Scientist: The target is a Cro/CI family transcriptional regulator from Zooshikellaceae, possibly just one domain of it: MKKVDVIKYFGSASKLASALGIKPAAISQWKEYIPPLRAYQLEHLTNGKLKANKPLQALPHKPKQPRKEAHHDPSIFKTSTETAG

The starting design is an 84-residue minibinder: SMEEEILRKEIIRIAKKVKGLQSPEFLAAMERILRRKSREELESILVAFRSAIKNGMSPKEFAKNVKEMVKEDLEAELAEEENQ

Predicted complex (target, then binder):
Amino acid sequence: MKKVDVIKYFGSASKLASALGIKPAAISQWKEYIPPLRAYQLEHLTNGKLKANKPLQALPHKPKQPRKEAHHDPSIFKTSTETAG
Amino acid sequence: SMEEEILRKEIIRIAKKVKGLQSPEFLAAMERILRRKSREELESILVAFRSAIKNGMSPKEFAKNVKEMVKEDLEAELAEEENQ
Repeated sequence: MKKVDVIKYFGSASKLASALGIKPAAISQWKEYIPPLRAYQLEHLTNGKLKANKPLQALPHKPKQPRKEAHHDPSIFKTSTETAG
Repeated sequence: SMEEEILRKEIIRIAKKVKGLQSPEFLAAMERILRRKSREELESILVAFRSAIKNGMSPKEFAKNVKEMVKEDLEAELAEEENQ
């Protein structure tokens, strides 16, 4: 979970800090990725709209690709993406 | 409230099982920051603890993350006191 994506979700670092009960300065000290424990916390606080382990569900490639390539996509991409996680 | 107390006790109970978090001084700091948390915030912390363990975070990594969380929360509390 990238810090910039989480800040965008909440609208500002200040709003993110308020949601966690910390100072904005603490968020500034975070690296590119937020601490893993905070990721789980935010997943709960957002009712799953933020994912601590972000699955790759999109199919960003050519729409002309048929699924018959034995590419198993249940449906989304559950287990294979989770294990790659 | 009673719900908040239950959540705080459960969070502390999980932390006490982790060797890197068994210092009485650390546990007291943790209790201090949890006392200021709302029910929703306490729930989010409990779920985060349980999710990290369920998803296989090592005890060493878990302890490191919990210590960082408590430090950040304690710094926020101290900064708030200075601004009063």

Where does it sit?

Colleague: Binder helix 3 lies along a target helix bearing Leu37, Tyr40, Gln41, His44 and Leu45. Binder helix 4 also meets the target's Leu37 and Arg38, and reaches Ile22, Lys23, Ala26 and Trp30. All structures and binding effects here come from computation, not measurement. Each mutant is compared with the template, the best design so far.

Scientist: Take p.Lys37Glu. This binder loop lysine only grazes the target's Leu20 and Gly21. How does the mutation alter the interaction?

Colleague: The predicted interaction is essentially unaltered, so the template stays. The glutamate rests against Gly21. Neither side chain has a charged partner, which may be why reversing the charge matters little.

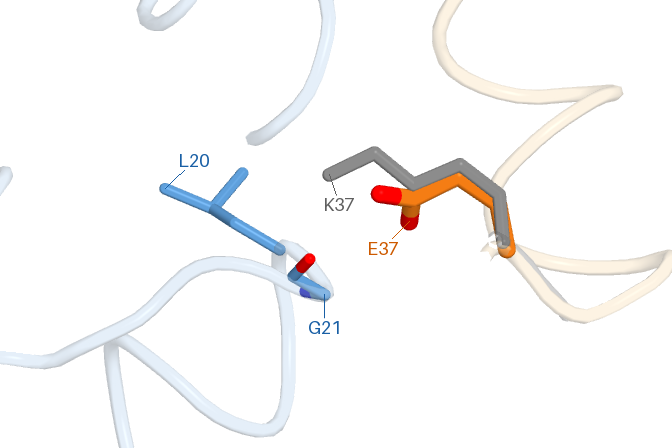
The p.Lys37Glu mutation beside target Leu20 and Gly21, with old side chains gray, new ones orange and target residues blue. Here and below, any dashes link polar atoms that lie close in one sampled model; the text follows the consensus of the predictions, so the two can differ.

Scientist: In p.Ser44Ile, the binder loses a serine that hydrogen-bonds to target Gln41 and touches Leu45. Is that an improvement?

Colleague: No, a predicted regression. Isoleucine adds contact with target Leu20 but cannot make the hydrogen bond, and binder Glu40 leaves Leu45. The branched side chain may be too bulky here.

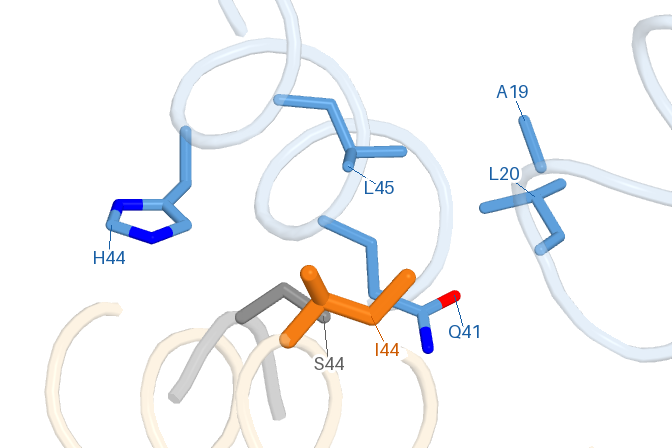
The p.Ser44Ile mutation with target Leu20, Gln41 and Leu45.

Scientist: Consider p.Ala48Glu + p.Ser51Asp + p.Phe62Arg. Binder Ala48 sits against target Leu37, Tyr40 and Gln41, Ser51 meets Tyr40, and Phe62 brushes Leu37. Which way does affinity move?

Colleague: Sharply downward in the prediction, with no reliable placement of the binder. Burying charges against a largely nonpolar surface is probably costly, though no single mutation can be blamed.

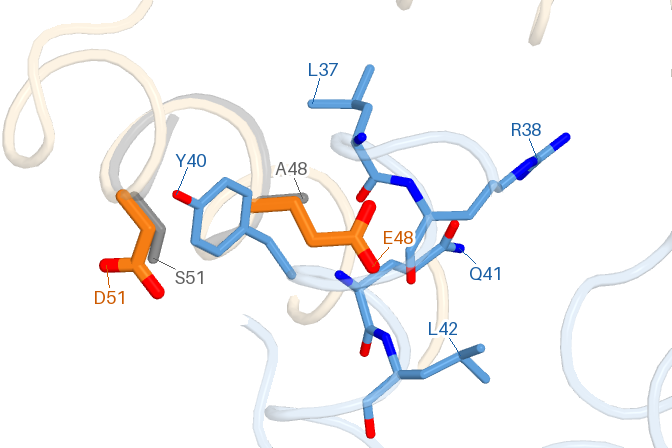
The p.Ala48Glu + p.Ser51Asp mutations overlaid on the template's pose, near target Leu37, Tyr40 and Gln41.

Scientist: With p.Asp73Ser, the binder gives up a salt bridge to target Arg38. Does that make it weaker?

Colleague: No, it is predicted to be stronger, and this becomes the template. Serine lightly touches target Gly21 and Ile22, while binder Asn65 gains a hydrogen bond to the backbone of target Leu37. Binder Glu72 already pairs with Arg38, so another acid may not repay the cost of shedding its water.

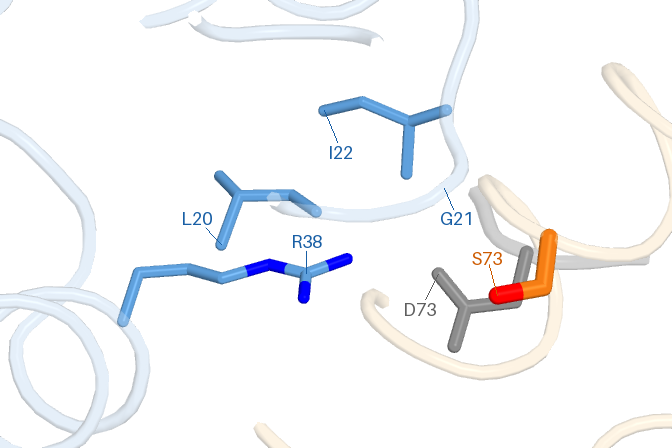
The p.Asp73Ser mutation with target Gly21, Ile22 and Arg38.

Scientist: In p.Glu40Tyr + p.Glu75Lys, binder Glu40 lies against target Leu45 and Glu75 skims Lys23. Does changing them strengthen binding?

Colleague: No, modelled binding weakens. The tyrosine hardly reaches Leu45, and the lysine only grazes target Gln29. The binder shifts and its Asn65 loses the backbone hydrogen bond, which may explain the decline.

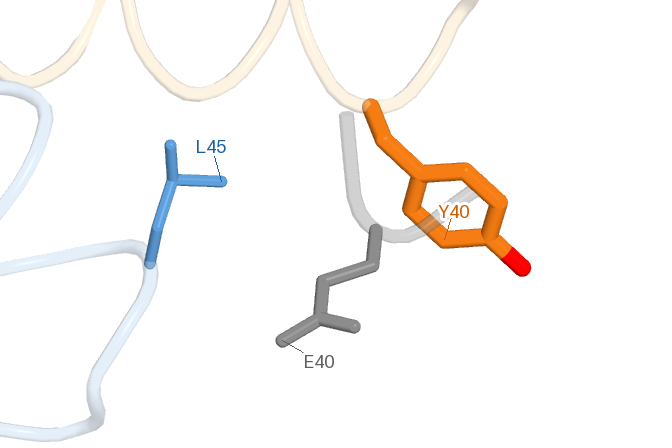
The p.Glu40Tyr mutation beside target Leu45.

Scientist: Now p.Glu41Gln + p.Glu43Ala + p.Ser44Ala. Binder Glu41 hydrogen-bonds to the backbone of target Gly21, Glu43 brushes His44, and Ser44 has its bond to target Gln41 and contact with Leu45. Might this mutant bind more poorly?

Colleague: No, it is expected to bind better and becomes the template. The binder's new Gln41 bonds to the backbone of target Ser18 and Ala19, Ala44 nestles against His44 and Leu45, and Ala43 stays peripheral. Unlike glutamate, glutamine can donate hydrogen bonds to backbone carbonyls, a plausible benefit, but the mutations share the credit.

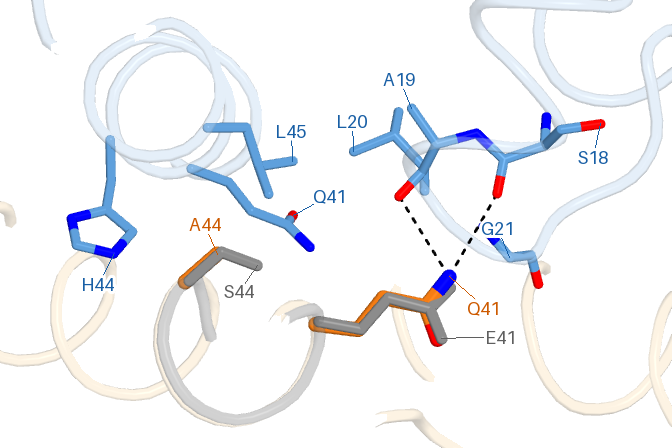
The p.Glu41Gln + p.Ser44Ala mutations with target Ser18, Ala19, His44 and Leu45.

Scientist: Binder Asn65 touches target Leu37 and bonds to its backbone. What does p.Asn65Ala do to the interaction?

Colleague: It greatly diminishes the predicted interaction. Alanine still touches Leu37 but loses the hydrogen bond, and binder Gln41 loses its bond to target Ala19. In this template, the asparagine seems to help hold the wider arrangement.

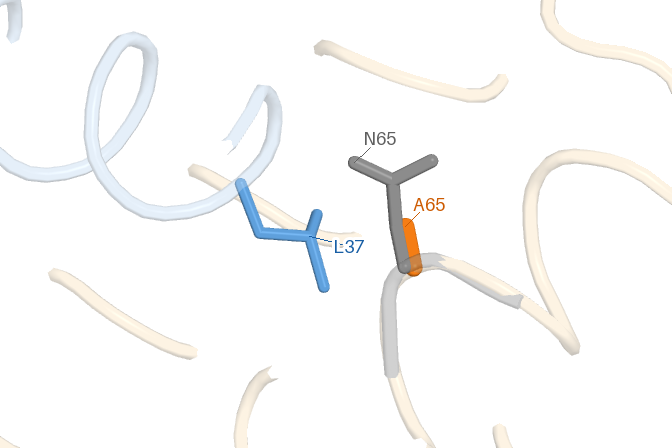
The p.Asn65Ala mutation beside target Leu37.

Scientist: For p.Ala44Leu + p.Glu68Phe, binder Ala44 contacts target His44 and Leu45, while Glu68 has no steady partner. Is this an improvement?

Colleague: No, a large predicted regression. Leucine adds target Gln41, and phenylalanine reaches Trp30 and Pro35. However, binder Lys37 and Gln41 lose their bonds to the target backbone at Ser18 through Leu20. As with isoleucine, bulk at binder position 44 may be responsible, though phenylalanine could contribute.

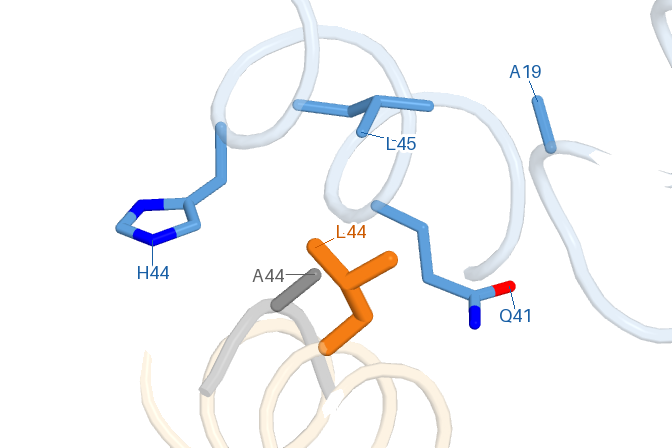
The p.Ala44Leu mutation with target Gln41, His44 and Leu45.

Scientist: Take p.Glu25Arg + p.Asn65Ala + p.Met69Leu. Binder Glu25 has no lasting contact, Asn65 bonds to target Leu37, and Met69 leans on Arg38. Where does affinity go?

Colleague: Downward, by prediction. The arginine finds no partner, and leucine touches Leu37 and Arg38. The binder shifts and loses its bonds to the backbone of Leu37 and Ala19, echoing p.Asn65Ala alone and suggesting a shared cause.

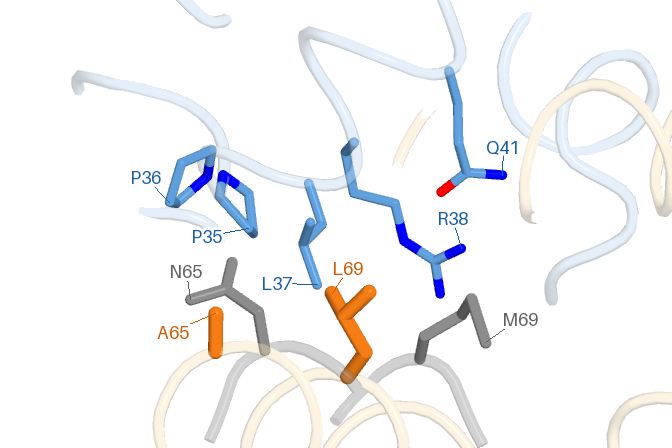
The p.Asn65Ala + p.Met69Leu mutations with target Pro36, Leu37 and Arg38.

Scientist: In p.Val47Asn + p.Ala52Met + p.Met69Leu, the old residues touch target His44, Tyr40 and Arg38, respectively. Is this a weaker binder?

Colleague: Yes, much weaker in the model. Those contacts persist, and Met52 and Leu69 both add target Leu37, but bonds to the target backbone at Ala19 and Leu20 disappear. Extra packing apparently fails to compensate, and the culprit is unclear.

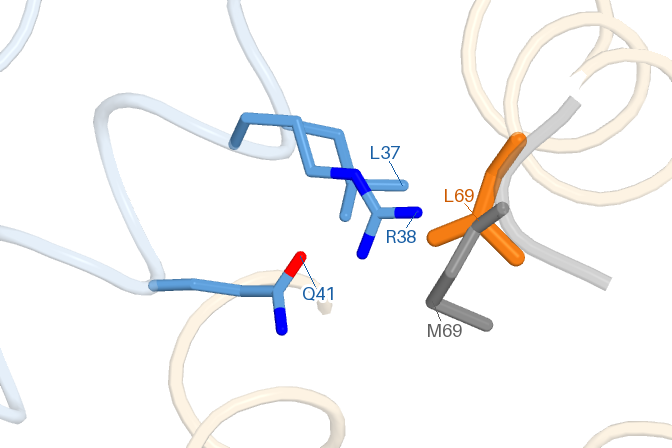
The p.Met69Leu mutation with target Leu37, Arg38 and Gln41.

Scientist: What about p.Ala52Ile + p.Met57Ile? Binder Ala52 touches target Tyr40, and the loop residue Met57 touches Pro36. Does binding strengthen?

Colleague: Yes, predicted binding strengthens, making this the template. Binder Ile52 spans target Pro36, Leu37 and Tyr40, while Ile57 has no steady contact. A compact hydrophobic side chain plausibly suits that nonpolar patch, though neither mutation appears alone.

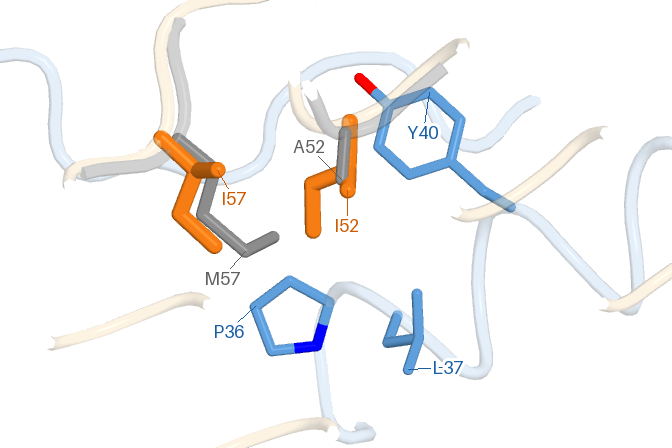
The p.Ala52Ile + p.Met57Ile mutations with target Pro36, Leu37 and Tyr40.

Scientist: Consider p.Ile45Thr + p.Val66Ala + p.Met69Gln. Binder Ile45 grazes target Gln41, Val66 grazes Leu37, and Met69 now rests on both Leu37 and Arg38. Should we expect poorer binding?

Colleague: Yes, far poorer binding is expected. Binder Thr45 and Gln69 hydrogen-bond to target Gln41, and the earlier contacts remain, so contacts alone don't explain it. Perhaps losing nonpolar bulk weakens packing around Leu37 or within the binder.

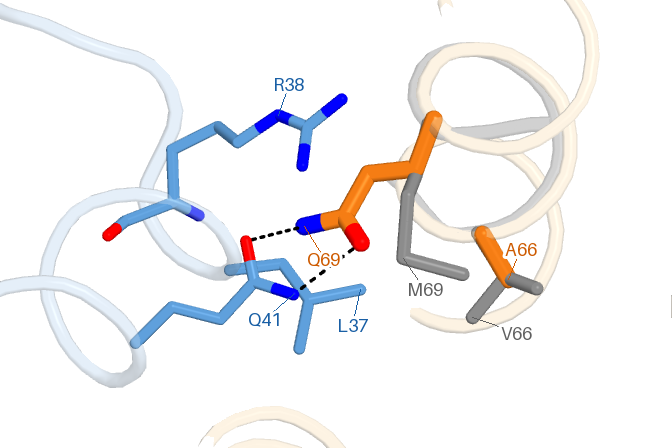
The p.Val66Ala + p.Met69Gln mutations with target Leu37, Arg38 and Gln41.

Scientist: In p.Lys37Tyr + p.Gln41Tyr, binder Lys37 bonds to the backbone of target Leu20 and Gly21, and binder Gln41 to that of Ser18 and Ala19. How does the interaction change?

Colleague: The computed interaction is diminished. Binder Tyr37 merely brushes target Ile76 and Phe77. Binder Tyr41 bonds to target Leu20, Arg38 and Gln41 and packs extensively, yet that apparently cannot replace the original backbone bonds.

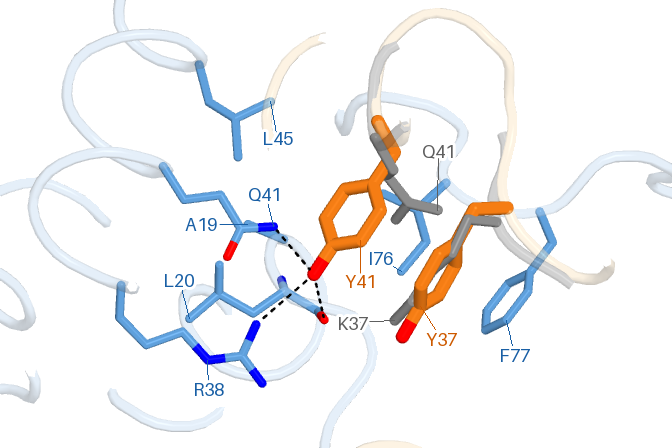
The p.Lys37Tyr + p.Gln41Tyr mutations with target Leu20, Arg38, Gln41, Ile76 and Phe77.

Scientist: For p.Glu40Asn + p.Phe49Tyr, binder Glu40 now only skims target Leu45, and Phe49 presses against Leu37. Is the mutant an improvement?

Colleague: No, the prediction is a steep regression. Both new residues keep the same partners, leaving no clear explanation. One possibility is that tyrosine's hydroxyl is poorly accommodated in nonpolar surroundings.

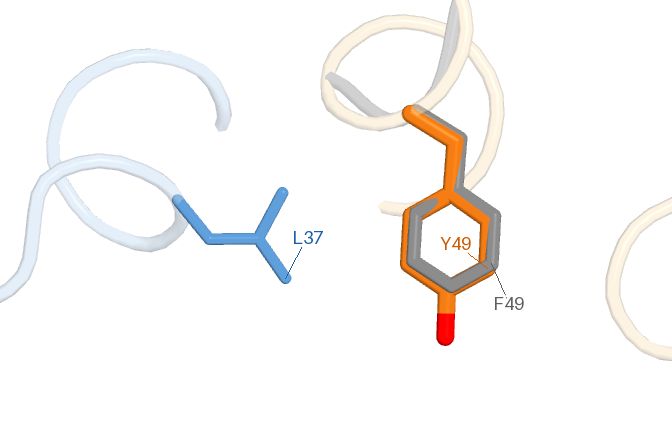
The p.Phe49Tyr mutation beside target Leu37.

Scientist: Take p.Glu68Leu + p.Ser73Trp + p.Glu75Trp. The contacts are all light: binder Glu68 with target Pro35, Ser73 with Gly21, Ile22 and Arg38, and Glu75 with Lys23. Which way does affinity move?

Colleague: Predicted affinity stays about level, and the template stands. Leucine packs against Pro35, Trp73 meets Gly21 and Arg38 and bonds to Leu20's backbone, and Trp75 covers Lys23, Ala25, Ala26 and Gln29. Meanwhile binder Lys37 loses its backbone bonds and binder Gln41 releases Ser18, so gains and losses may cancel.

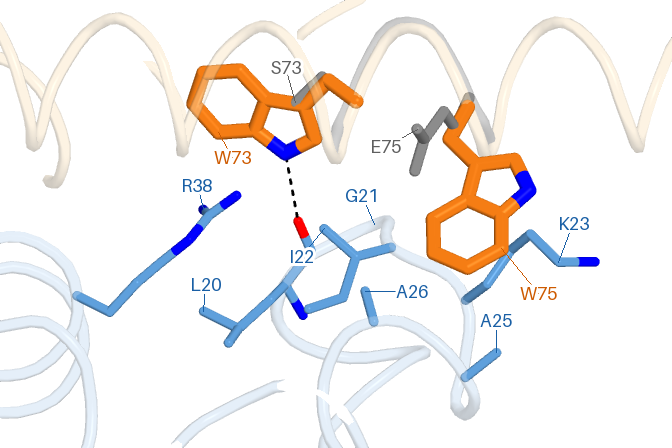
The p.Ser73Trp + p.Glu75Trp mutations with target Leu20, Gly21, Lys23, Ala26 and Arg38.

Scientist: Binder Met69 lies against target Leu37 and Arg38. Does p.Met69Tyr make a weaker binder?

Colleague: Yes, a far weaker one by prediction. Tyrosine keeps both partners, but the binder shifts, losing bonds to the backbone of Ala19 and Leu37 and bringing its Arg36 near the like-charged target Lys23. A rigid ring probably fits less well than flexible methionine.

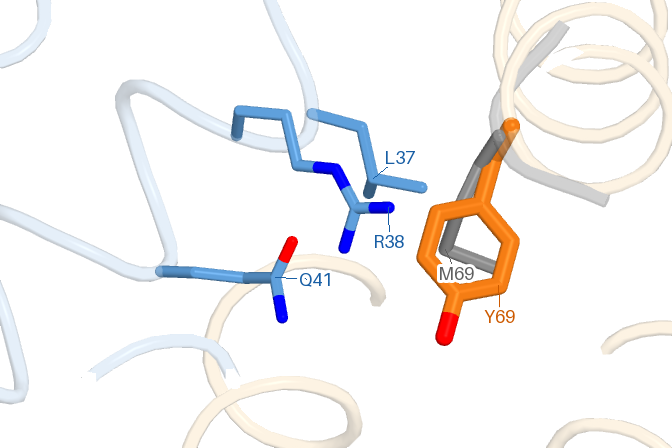
The p.Met69Tyr mutation with target Leu37, Arg38 and Gln41.

Scientist: In p.Ile45Thr + p.Asn65Ala, binder Ile45 grazes target Gln41, and Asn65 bonds to Leu37's backbone. Does this strengthen binding?

Colleague: No, predicted binding stays about the same, so the template is kept. Alanine loses the bond while still touching Leu37, and threonine gains one to target Gln41. That gain, or this template's Ile52, may cushion the loss. The value of Asn65 seems to depend on context.

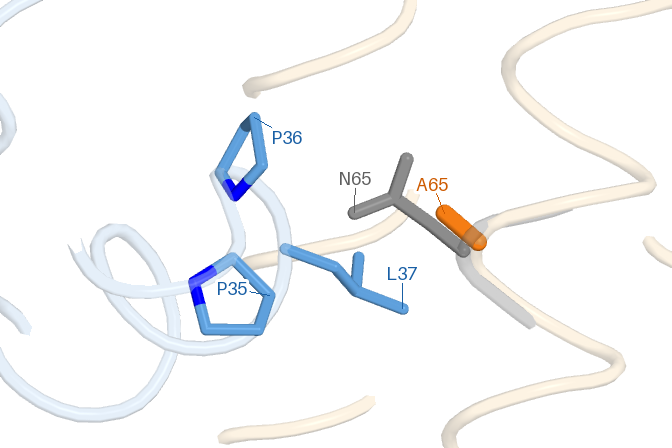
The p.Asn65Ala mutation with target Pro35, Pro36 and Leu37.

Scientist: Consider p.Val47Lys + p.Asn55Ser + p.Glu72Gln. Binder Val47 touches target His44, and Asn55 hydrogen-bonds to Tyr40. Binder Glu72 touches Ile22 and Ala26, bonds to Trp30 and forms a salt bridge with Arg38. Might this bind more poorly?

Colleague: Yes, much poorer binding is expected, and no dependable pose emerges. Neutralizing Glu72 leaves Arg38 without its acidic partner, a plausible cause, but the other mutations could also matter.

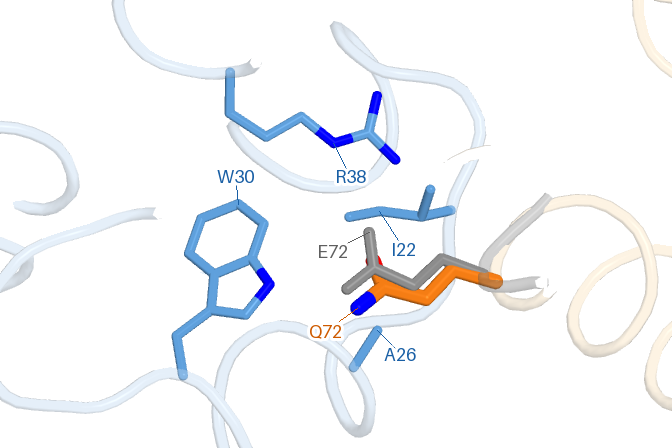
The p.Glu72Gln mutation overlaid on the template's pose, with target Ile22, Ala26, Trp30 and Arg38.

Scientist: Which design comes out best?

Colleague: The one carrying p.Glu41Gln + p.Glu43Ala + p.Ser44Ala + p.Ala52Ile + p.Met57Ile + p.Asp73Ser. It is predicted to bind far better than the start, with a confidently modelled interface. Its sequence is: SMEEEILRKEIIRIAKKVKGLQSPEFLAAMERILRRKSREQLAAILVAFRSIIKNGISPKEFAKNVKEMVKESLEAELAEEENQ

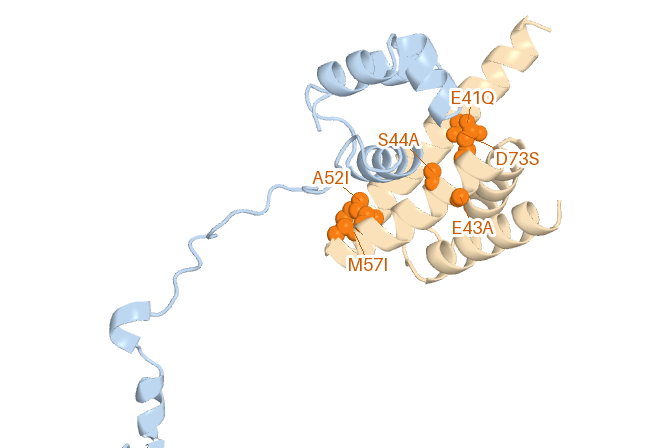
The final complex, with the target pale blue, the binder pale orange and mutated side chains as orange spheres.

Scientist: So what does this target want from a binder?

Colleague: The predictions favor nonpolar cover over the target's Pro36, Leu37 and Tyr40, supplied by binder Phe49, Ile52 and flexible Met69. They favor small residues at binder positions 44, 48 and 51, with Val47 against target His44.

Around that center, they favor hydrogen-bond donors: binder Lys37 and Gln41 for the target backbone from Ser18 to Gly21, Asn55 for Tyr40 and, depending on context, Asn65 for Leu37's backbone. Binder Glu72 serves target Trp30 and Arg38, with neutral serine preferred to aspartate at position 73. Many of these preferences rest on combined mutations and remain tentative.

The predictions argue against bulk at binder position 44, a ring at 69, charges facing Leu37 and Tyr40, and extra packing that costs the hydrogen bonds to the target's backbone.